# Fitting an antibody to an AMP-binding enzyme

One glutamate stood out at this site, projecting from a helix into a cluster of positively charged antibody side chains. It belonged to the target, an AMP-binding enzyme from Gammaproteobacteria, possibly represented here by a single domain. The binder was an antibody Fv. Every structure and every shift in binding came from computation, not experiment.

Target sequence: KIRGFRIELGEIEEQLATCKGVSDAVVIAREEESGDKRLVAYVTPQSGVTLTPSQLREQLSVRLMESMLPSAFVILDAFPLSANGKLDRKAL

Starting antibody: VH: EVQLVESGGNLVQPGGSLRLSCEVSGFNIDNKRMSWVRQAPGQGLEWLSIIYLSDSTYYAESVKDRFTISRPDSKNTLYLQMNSLRAEDTGTYFCARKGSGSTSSADVWGQGTTVTVSS VL: DIQMTQSPSSLSASVGDRVTITCQASQDISDNLNWYQQKPGKAPKLLIYGADTLHTGVSSKFSGSGSGTHFTLTISSLQPEDIATYYCQQGYNLPKSFGGGTKVEIK

The predicted pose of the binder on its target:
């Protein structure tokens, strides 16, 4: 369990959730072959809103240090859910 | 129709532990960000903790490493485990649901449960 | 952490008066400012989010304005049911800090 890592993900998720046009956000840390971790942000737009990765990165860059910015943004219509209604991280 | 009901508040000695519950109806707790806020007697509101859809958590410095927010699968209940309680933890504890969208506002609150920490 | 300073800490006004409460953030929070009403002995109730957007079911007697670091909540015509403590909360950064509150009473 990496306490600092979990706190950083939650901070990034909260900042994404406050971006204009965002309904919900989830951030996943993925390990690359180099052993470095990269952050991938998954967001759902509010009804009738079109989001782009550049808009999200621009909004986040005002609030977060460059090292904390997600390297990729994936826009989804809805998050995949398990049978229990919980976020299905494996389906992302 | 949406309702949050806190319970588990009690009188406890300093250094003790207590687990608060927040039973949820009218929505699936796993699909919302959920938060705890407390209010000492005669004082203002103090934001304490949040749990995100990913189950990532964050804590205010005043309670970090002593309190744990959780929502076990299939229970539709939010918990706050409070350890190493101090007199300054005395107050009313509210659970709150964060609204969807770009707002970071708490759109539904419970009525609160009272914790008293004294000898 | 972002500090939220409310003014005044308390006020008394007559029925029918226009009441204005202010909230100051220690840094630019854009429009990420929420207002809550807490009546004595009750849980807080969301009034306004995003600085100026009225929450569903809230009376239009309440209005919010501001951006950046300075925000106001206005009650257009104070009534006995508005006796409460009002809190601002910034939604910009963790921890999502509250202002100290403004207690509103009737003379």
């Amino acid at each position: 369990k990496i306490r600092g890592f979990r706190i950083e993900l939650g901070e990034i998720e909260e900042q994404l959730a406050t971006c204009k046009g965002v309904s919900d956000a989830v951030v996943i840390a993925r390990e690359e072959e180099s052993g470095d971790k990269r952050l991938v942000a998954y967001v759902t737009p509010q009804s009738g809103v079109t989001l782009t990765p550049s808009q999200l990165r621009e909004q986040l860059s005002v609030r977060l240090m460059e090292s904390m910015l997600p390297s990729a943004f994936v826009i989804l219509d809805a998050f995949p859910l398990s049978a229990n209604g919980k976020l299905d991280r494996k389906a992302l | 129709e949406v309702q949050l009901v806190e319970s588990g508040g009690n009188l406890v000695q300093p250094g003790g532990s207590l687990r608060l519950s927040c039973e949820v109806s009218g929505f699936n707790i796993d699909n919302k960000r959920m938060s705890w806020v407390r209010q000492a007697p005669g004082q203002g509101l103090e934001w304490l903790s949040i749990i995100y859809l990913s189950d990532s958590t964050y804590y205010a410095e005043s309670v970090k490493d002593r309190f744990t927010i959780s929502r076990p699968d299939s229970k539709n209940t939010l918990y706050l485990q409070m350890n190493s309680l101090r007199a300054e933890d005395t107050g009313t504890y509210f659970c709150a649901r964060k609204g969807s969208g770009s707002t970071s506002s708490a759109d539904v609150w419970g009525q609160g449960t009272t914790v008293t920490v004294s000898s | 952490d972002i500090q939220m300073t409310q003014s005044p800490s308390s006020l008394s006004a007559s029925v029918g008066d226009r009441v204005t409460i202010t909230c100051q953030a220690s840094q630019d929070i854009s429009d990420n400012l929420n207002w809550y009403q807490q009546k004595p002995g009750k849980a807080p109730k969301l009034l306004i989010y995003g600085a100026d957007t009225l929450h569903t079911g809230v009376s239009s007697k309440f209005s919010g304005s501001g951006s950046g670091t300075h925000f106001t909540l206005t009650i257009s015509s104070l009534q006995p049911e508005d006796i409460a403590t009002y809190y601002c909360q910034q939604g910009y950064n963790l921890p999502k800090s509250f202002g100290g509150g403004t207690k509103v009473e009737i003379k």

Numbering is sequential along each chain and follows no antibody scheme. The glutamate, target E14, formed salt bridges with heavy-chain R33, heavy-chain K98 and light-chain K96. Each design was made from, and compared with, the best one so far, called the reference.

## The helix around E14 and its neighbors

Engineered into the starting antibody, S to H at heavy-chain position 104 and Y to T at light-chain position 92 loosened predicted binding. The serine had hydrogen-bonded to target E14, while the tyrosine had rested against target R63 and bonded through its backbone to Q15. The new complex could not be placed reliably, so the cause remained unclear.

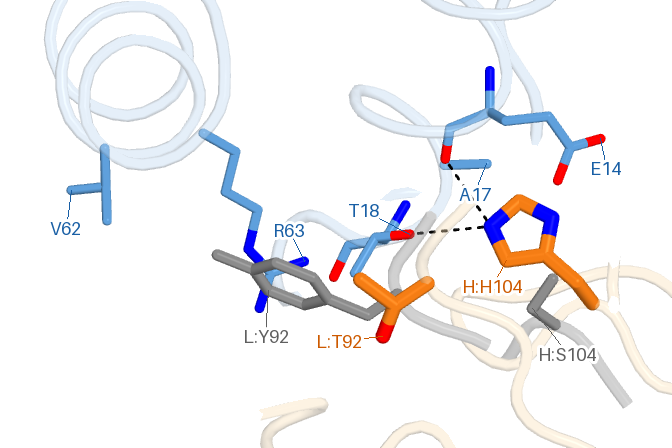
Heavy-chain S to H at 104 and light-chain Y to T at 92, with old side chains gray, new ones orange, and target residues including E14 and R63 blue. In every panel, a dashed line is a polar contact in that particular model; some don't hold up in repeat predictions, and the text doesn't count them.

The model said that N to D at heavy-chain position 31, with S to T at heavy-chain position 56, greatly weakened the interface. Both original residues had only grazed the target, the asparagine at L81 and G85 and the serine around L9 and G10. No dependable structure emerged to explain why such modest mutations cost so much.

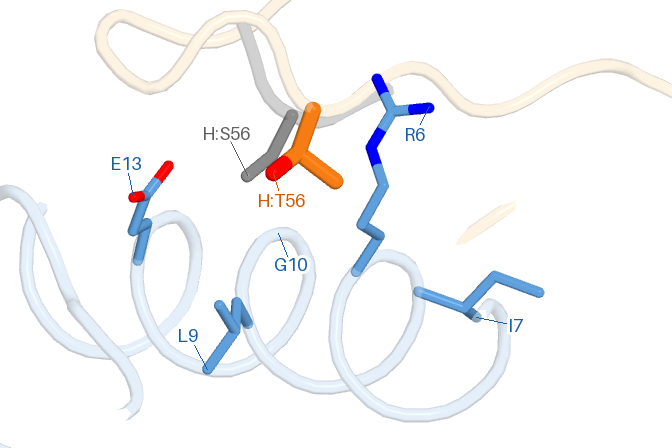
Heavy-chain S to T at 56, with target R6, L9, G10 and E13.

With L to R at heavy-chain position 53, plus light-chain N to Y at 32, Y to E at 92 and K to N at 96, the binder was expected to fall far below the reference. Its placement was uncertain. Plausible liabilities included putting a charge where leucine had met target F79 and removing the lysine that paired with target E14.

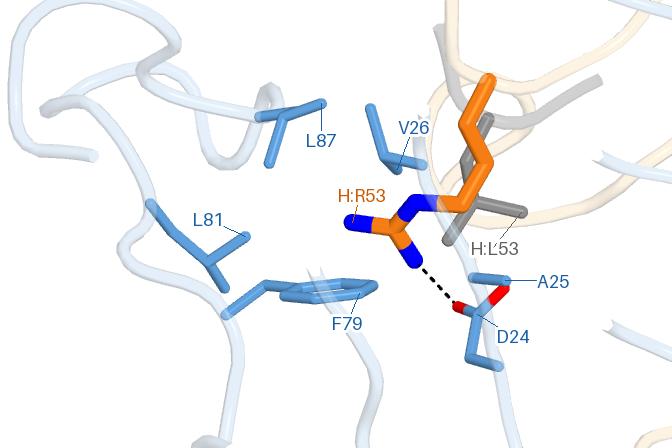
Heavy-chain L to R at 53, with target D24, V26 and F79.

## The helix end and the S23 strand

For the variant with T to R at heavy-chain position 103, predicted affinity improved greatly. Threonine had merely brushed target A17, whereas arginine hydrogen-bonded to the backbone of target T18. Heavy-chain S100 also gained a hydrogen bond to target D24. A long, positive side chain probably suited this spot because the end of a helix exposes backbone carbonyls. This design became the reference.

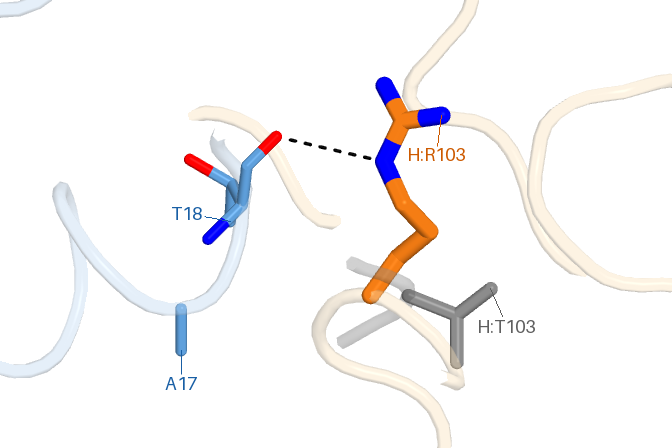
Heavy-chain T to R at 103, with target A17 and T18.

Built into that reference, heavy-chain S to T at position 56 and G to I at 101 sharply loosened modelled binding. The glycine's backbone had hydrogen-bonded to target Q46 and to the backbone of target S23, a close approach that isoleucine might obstruct. However, the new arrangement was unresolved, and the threonine had now appeared in two large losses, so either mutation could have been responsible.

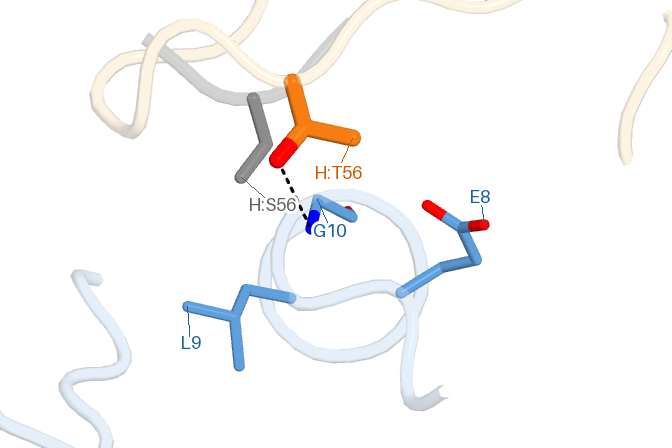
Heavy-chain S to T at 56, with target E8, L9 and G10.

According to the model, G to T at light-chain position 91 left the interface about as strong as before. Both residues only skimmed target T18, suggesting room for a side chain but little for it to do. The reference stayed unchanged.

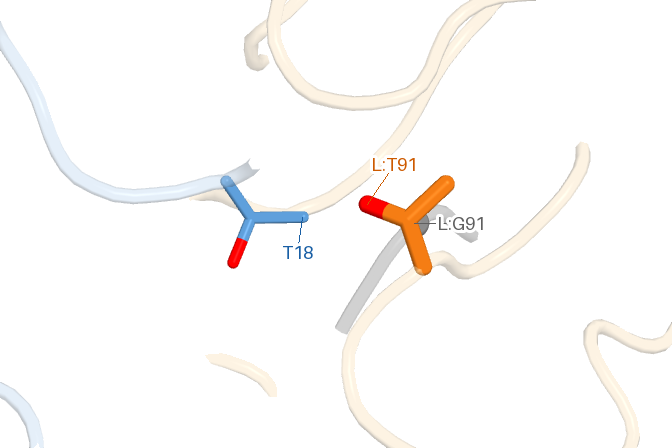
Light-chain G to T at 91, with target T18.

## The acidic face and the K86 loop

Carrying heavy-chain N to E at position 28 and S to K at 104, the binder was predicted to underperform the reference. Position 28 traded a hydrogen bond to the target G85 backbone for contact with K86. Lysine might seem a natural partner for target E14, yet it hardly touched it, and the serine's hydrogen bond was gone. Heavy-chain R33 also switched from target E14 to D24, and heavy-chain D73 lost its salt bridge to target K86.

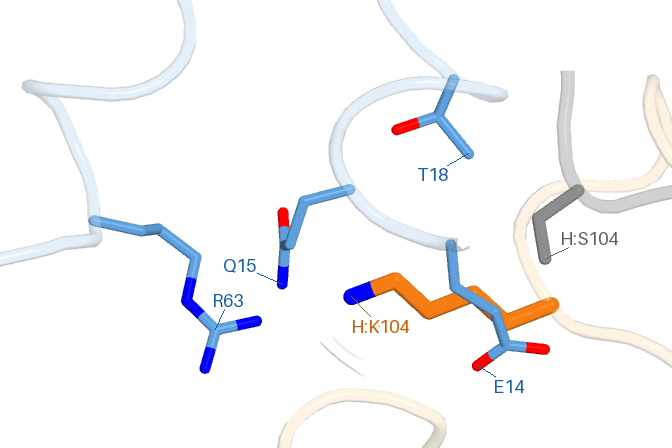
Heavy-chain S to K at 104, with target E14, Q15, T18 and R63.

For the design combining heavy-chain N to Q at position 28, Y to N at 52, G to Y at 101 and S to T at 104, computed affinity declined. Positions 52 and 104 both gave up hydrogen bonds to target E14, although the new asparagine bonded to the G10 backbone. At 28 and 101, hydrogen bonds gave way to simple packing against target K86 and Q46, apparently a poor exchange overall.

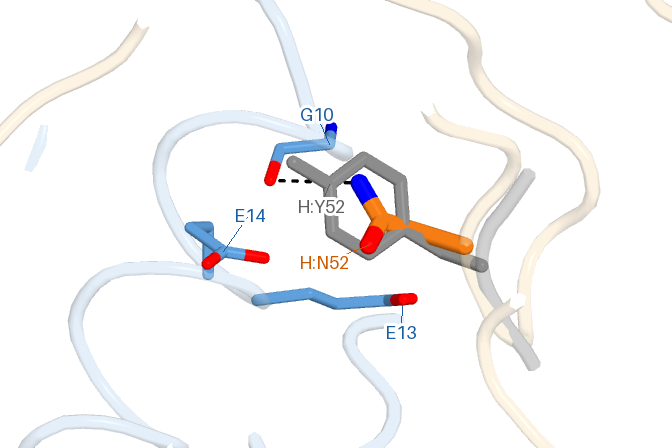
Heavy-chain Y to N at 52, with target G10, E13 and E14.

Introduced together, heavy-chain R to K at position 33 and S to D at 54 loosened predicted binding severely. The arginine had paired with target E14, and the serine had hydrogen-bonded to target E13. Aspartate beside that glutamate could be repelled, and lysine has less reach than arginine, but without a trustworthy structure both ideas remained guesses.

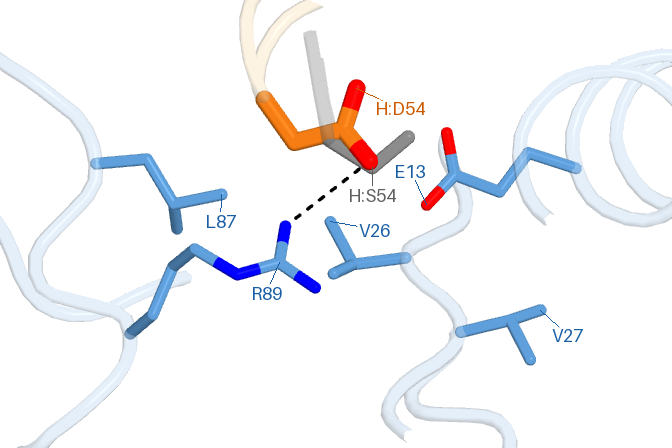
Heavy-chain S to D at 54, with target E13, V26 and R89.

The model said that heavy-chain D to N at position 30, N to Q at 31, Y to L at 58 and S to G at 104 strengthened the interface. Position 30 stayed against target K86. The glutamine kept a backbone partner in target G85, lost L87 and added packing against L81. Leucine settled onto target I7 and G10, where tyrosine had made no steady contact, and heavy-chain D55 gained a salt bridge to target K86. These gains seemingly outweighed losing the serine's bond to target E14. All four mutations entered the reference, with none separately creditable.

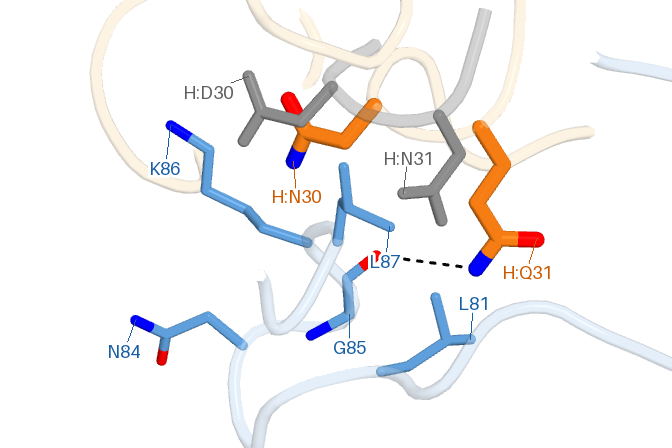
Heavy-chain N to Q at 31 and D to N at 30, with target L81, G85 and K86.

With heavy-chain N to P at position 30 and S to G at 54, plus light-chain N to S at 32 and G to L at 91, the binder was expected to trail the new reference. Among the mutated positions, only 54 changed its contacts, losing its hydrogen bond to target E13. Heavy-chain N28 also let go of target G85, and heavy-chain L58 of target I7, perhaps because the loops shifted.

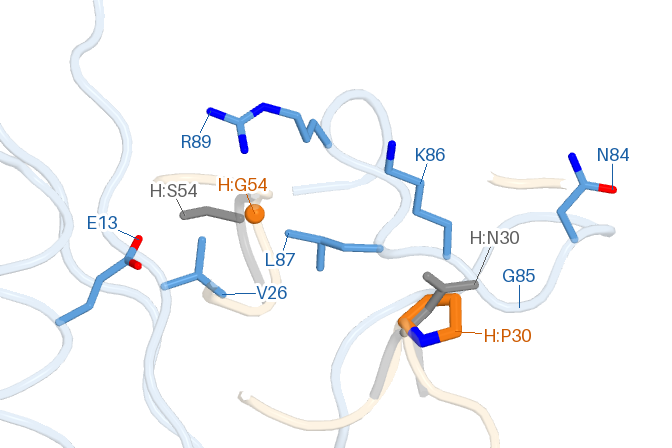
Heavy-chain S to G at 54 and N to P at 30, with target E13, K86 and R89.

## From the helix face to the D24 patch

For the variant with L to Q at light-chain position 94, predicted affinity fell. Leucine had packed against target E14, while glutamine made only glancing contact with E11 and E14. Heavy-chain Q31, Y52 and L58 lost interactions too. Even glutamate has a nonpolar stem, which leucine may have covered better.

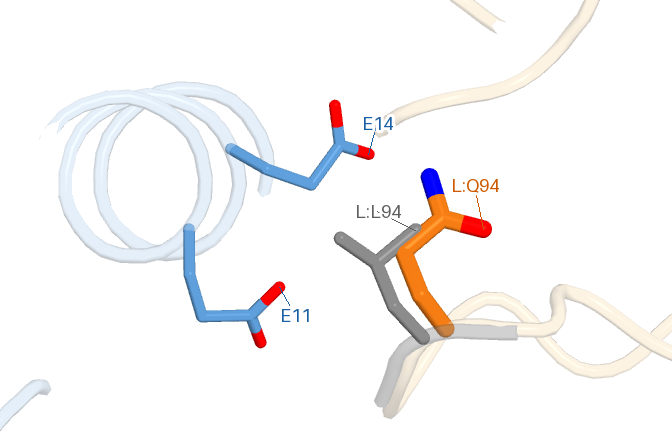
Light-chain L to Q at 94, with target E11 and E14.

Placed in the reference alone, S to I at heavy-chain position 100 loosened computed binding. Isoleucine still lay against target S23 but had no hydroxyl to bond with D24, the likeliest reason for the loss. Heavy-chain N28 and Q31 also lost their bonds to the target G85 backbone.

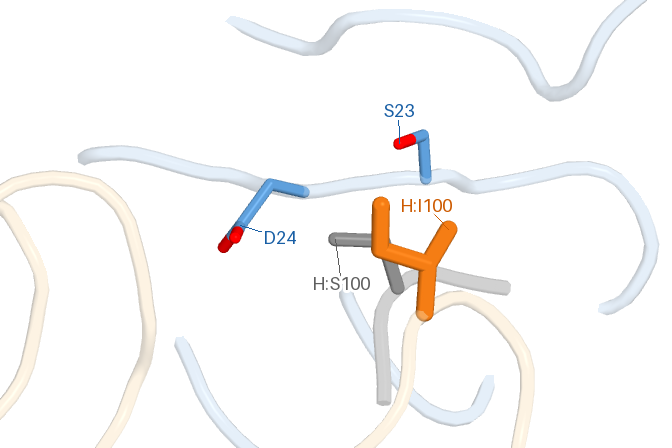
Heavy-chain S to I at 100, with target S23 and D24.

In the model, heavy-chain Y to T at position 52, L to W at 53, S to E at 54 and R to V at 103 weakened the interface. The new contacts looked attractive: threonine bonded to target E13, tryptophan added target L81 and a bond to D24, and glutamate formed a salt bridge with target R89. Against that, valine lost the arginine's hold on target T18 and K20, and the tyrosine's packing disappeared. Fresh contacts did not guarantee a better design.

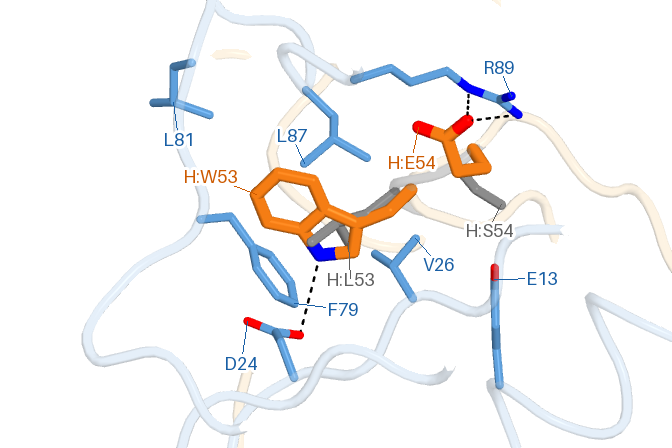
Heavy-chain L to W at 53 and S to E at 54, with target D24, V26, F79 and R89.

With heavy-chain N to P at position 28 and G to L at 104, alongside light-chain D to E at 31 and N to G at 93, the binder was predicted to lag behind the reference. Leucine pressed against target E14, A17 and T18, while heavy-chain R33 again left target E14 for D24, possibly through crowding. The proline and glycine lost hydrogen bonds to target G85 and Q15, respectively, though the salt bridge to target K20 survived.

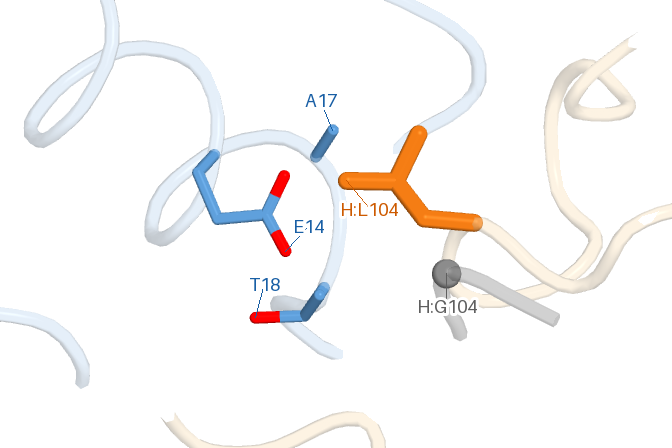
Heavy-chain G to L at 104, with target E14, A17 and T18.

For the design pairing Y to S at heavy-chain position 52 with G to T at light-chain position 91, modelled affinity improved. Serine gave up the tyrosine's packing and its bonds to target G10 and E14, and hydrogen-bonded to E13 instead. Light-chain L94 gained contact with target E11, and heavy-chain N28 moved its bond from the target G85 backbone to that of N84. The threonine still touched little and had been neutral on an earlier reference, making serine the likelier contributor, though the contacts did not fully explain the gain. Both mutations were kept.

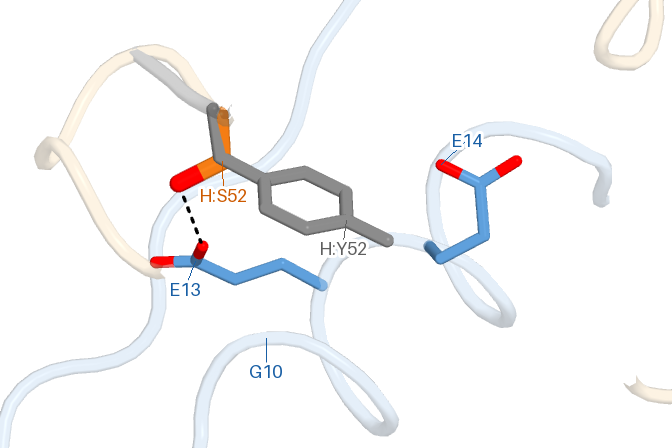
Heavy-chain Y to S at 52, with target G10, E13 and E14.

## The whole interface

That last design was the best overall, with a confidently modelled interface and far better predicted binding than the start. It carried heavy-chain N30, Q31, S52, L58, R103 and G104, and light-chain T91.

Final antibody: VH: EVQLVESGGNLVQPGGSLRLSCEVSGFNINQKRMSWVRQAPGQGLEWLSIISLSDSTLYAESVKDRFTISRPDSKNTLYLQMNSLRAEDTGTYFCARKGSGSRGSADVWGQGTTVTVSS VL: DIQMTQSPSSLSASVGDRVTITCQASQDISDNLNWYQQKPGKAPKLLIYGADTLHTGVSSKFSGSGSGTHFTLTISSLQPEDIATYYCQQTYNLPKSFGGGTKVEIK

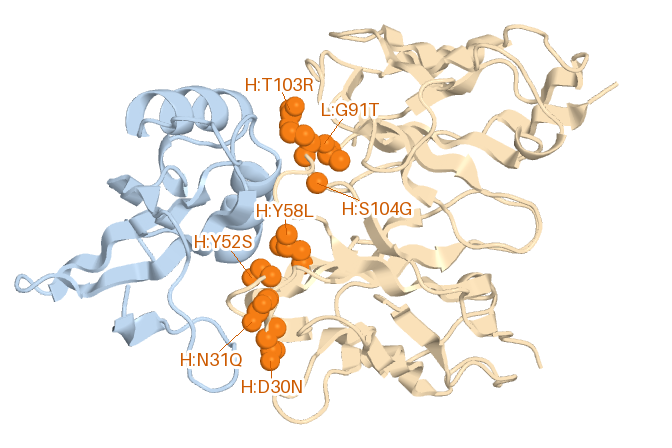
The final complex, with the target pale blue, the binder pale orange and side chains that differ from the start as orange spheres.

The predictions favored keeping positive partners around target E14, namely heavy-chain R33 and K98 and light-chain K96, with nonpolar light-chain L94 nearby. They favored small hydroxyl side chains facing the other acids: heavy-chain S52 and S54 at target E13, and heavy-chain S100 at target D24. The clearest single gain was arginine at heavy-chain 103, reaching the target T18 backbone. The best design also placed heavy-chain L53 against target V26 and F79 and heavy-chain L58 against target G10, with amides along the target's N84 to K86 loop and aspartates opposite its K20 and K86.

The predictions argued against glutamine at light-chain 94 and isoleucine at heavy-chain 100. More tentatively, because these mutations never came alone, they disfavored anything larger than serine at heavy-chain 104, bulky replacements for heavy-chain G101, acids at heavy-chain 54, threonine at heavy-chain 56, and replacing heavy-chain N28 or light-chain Y92.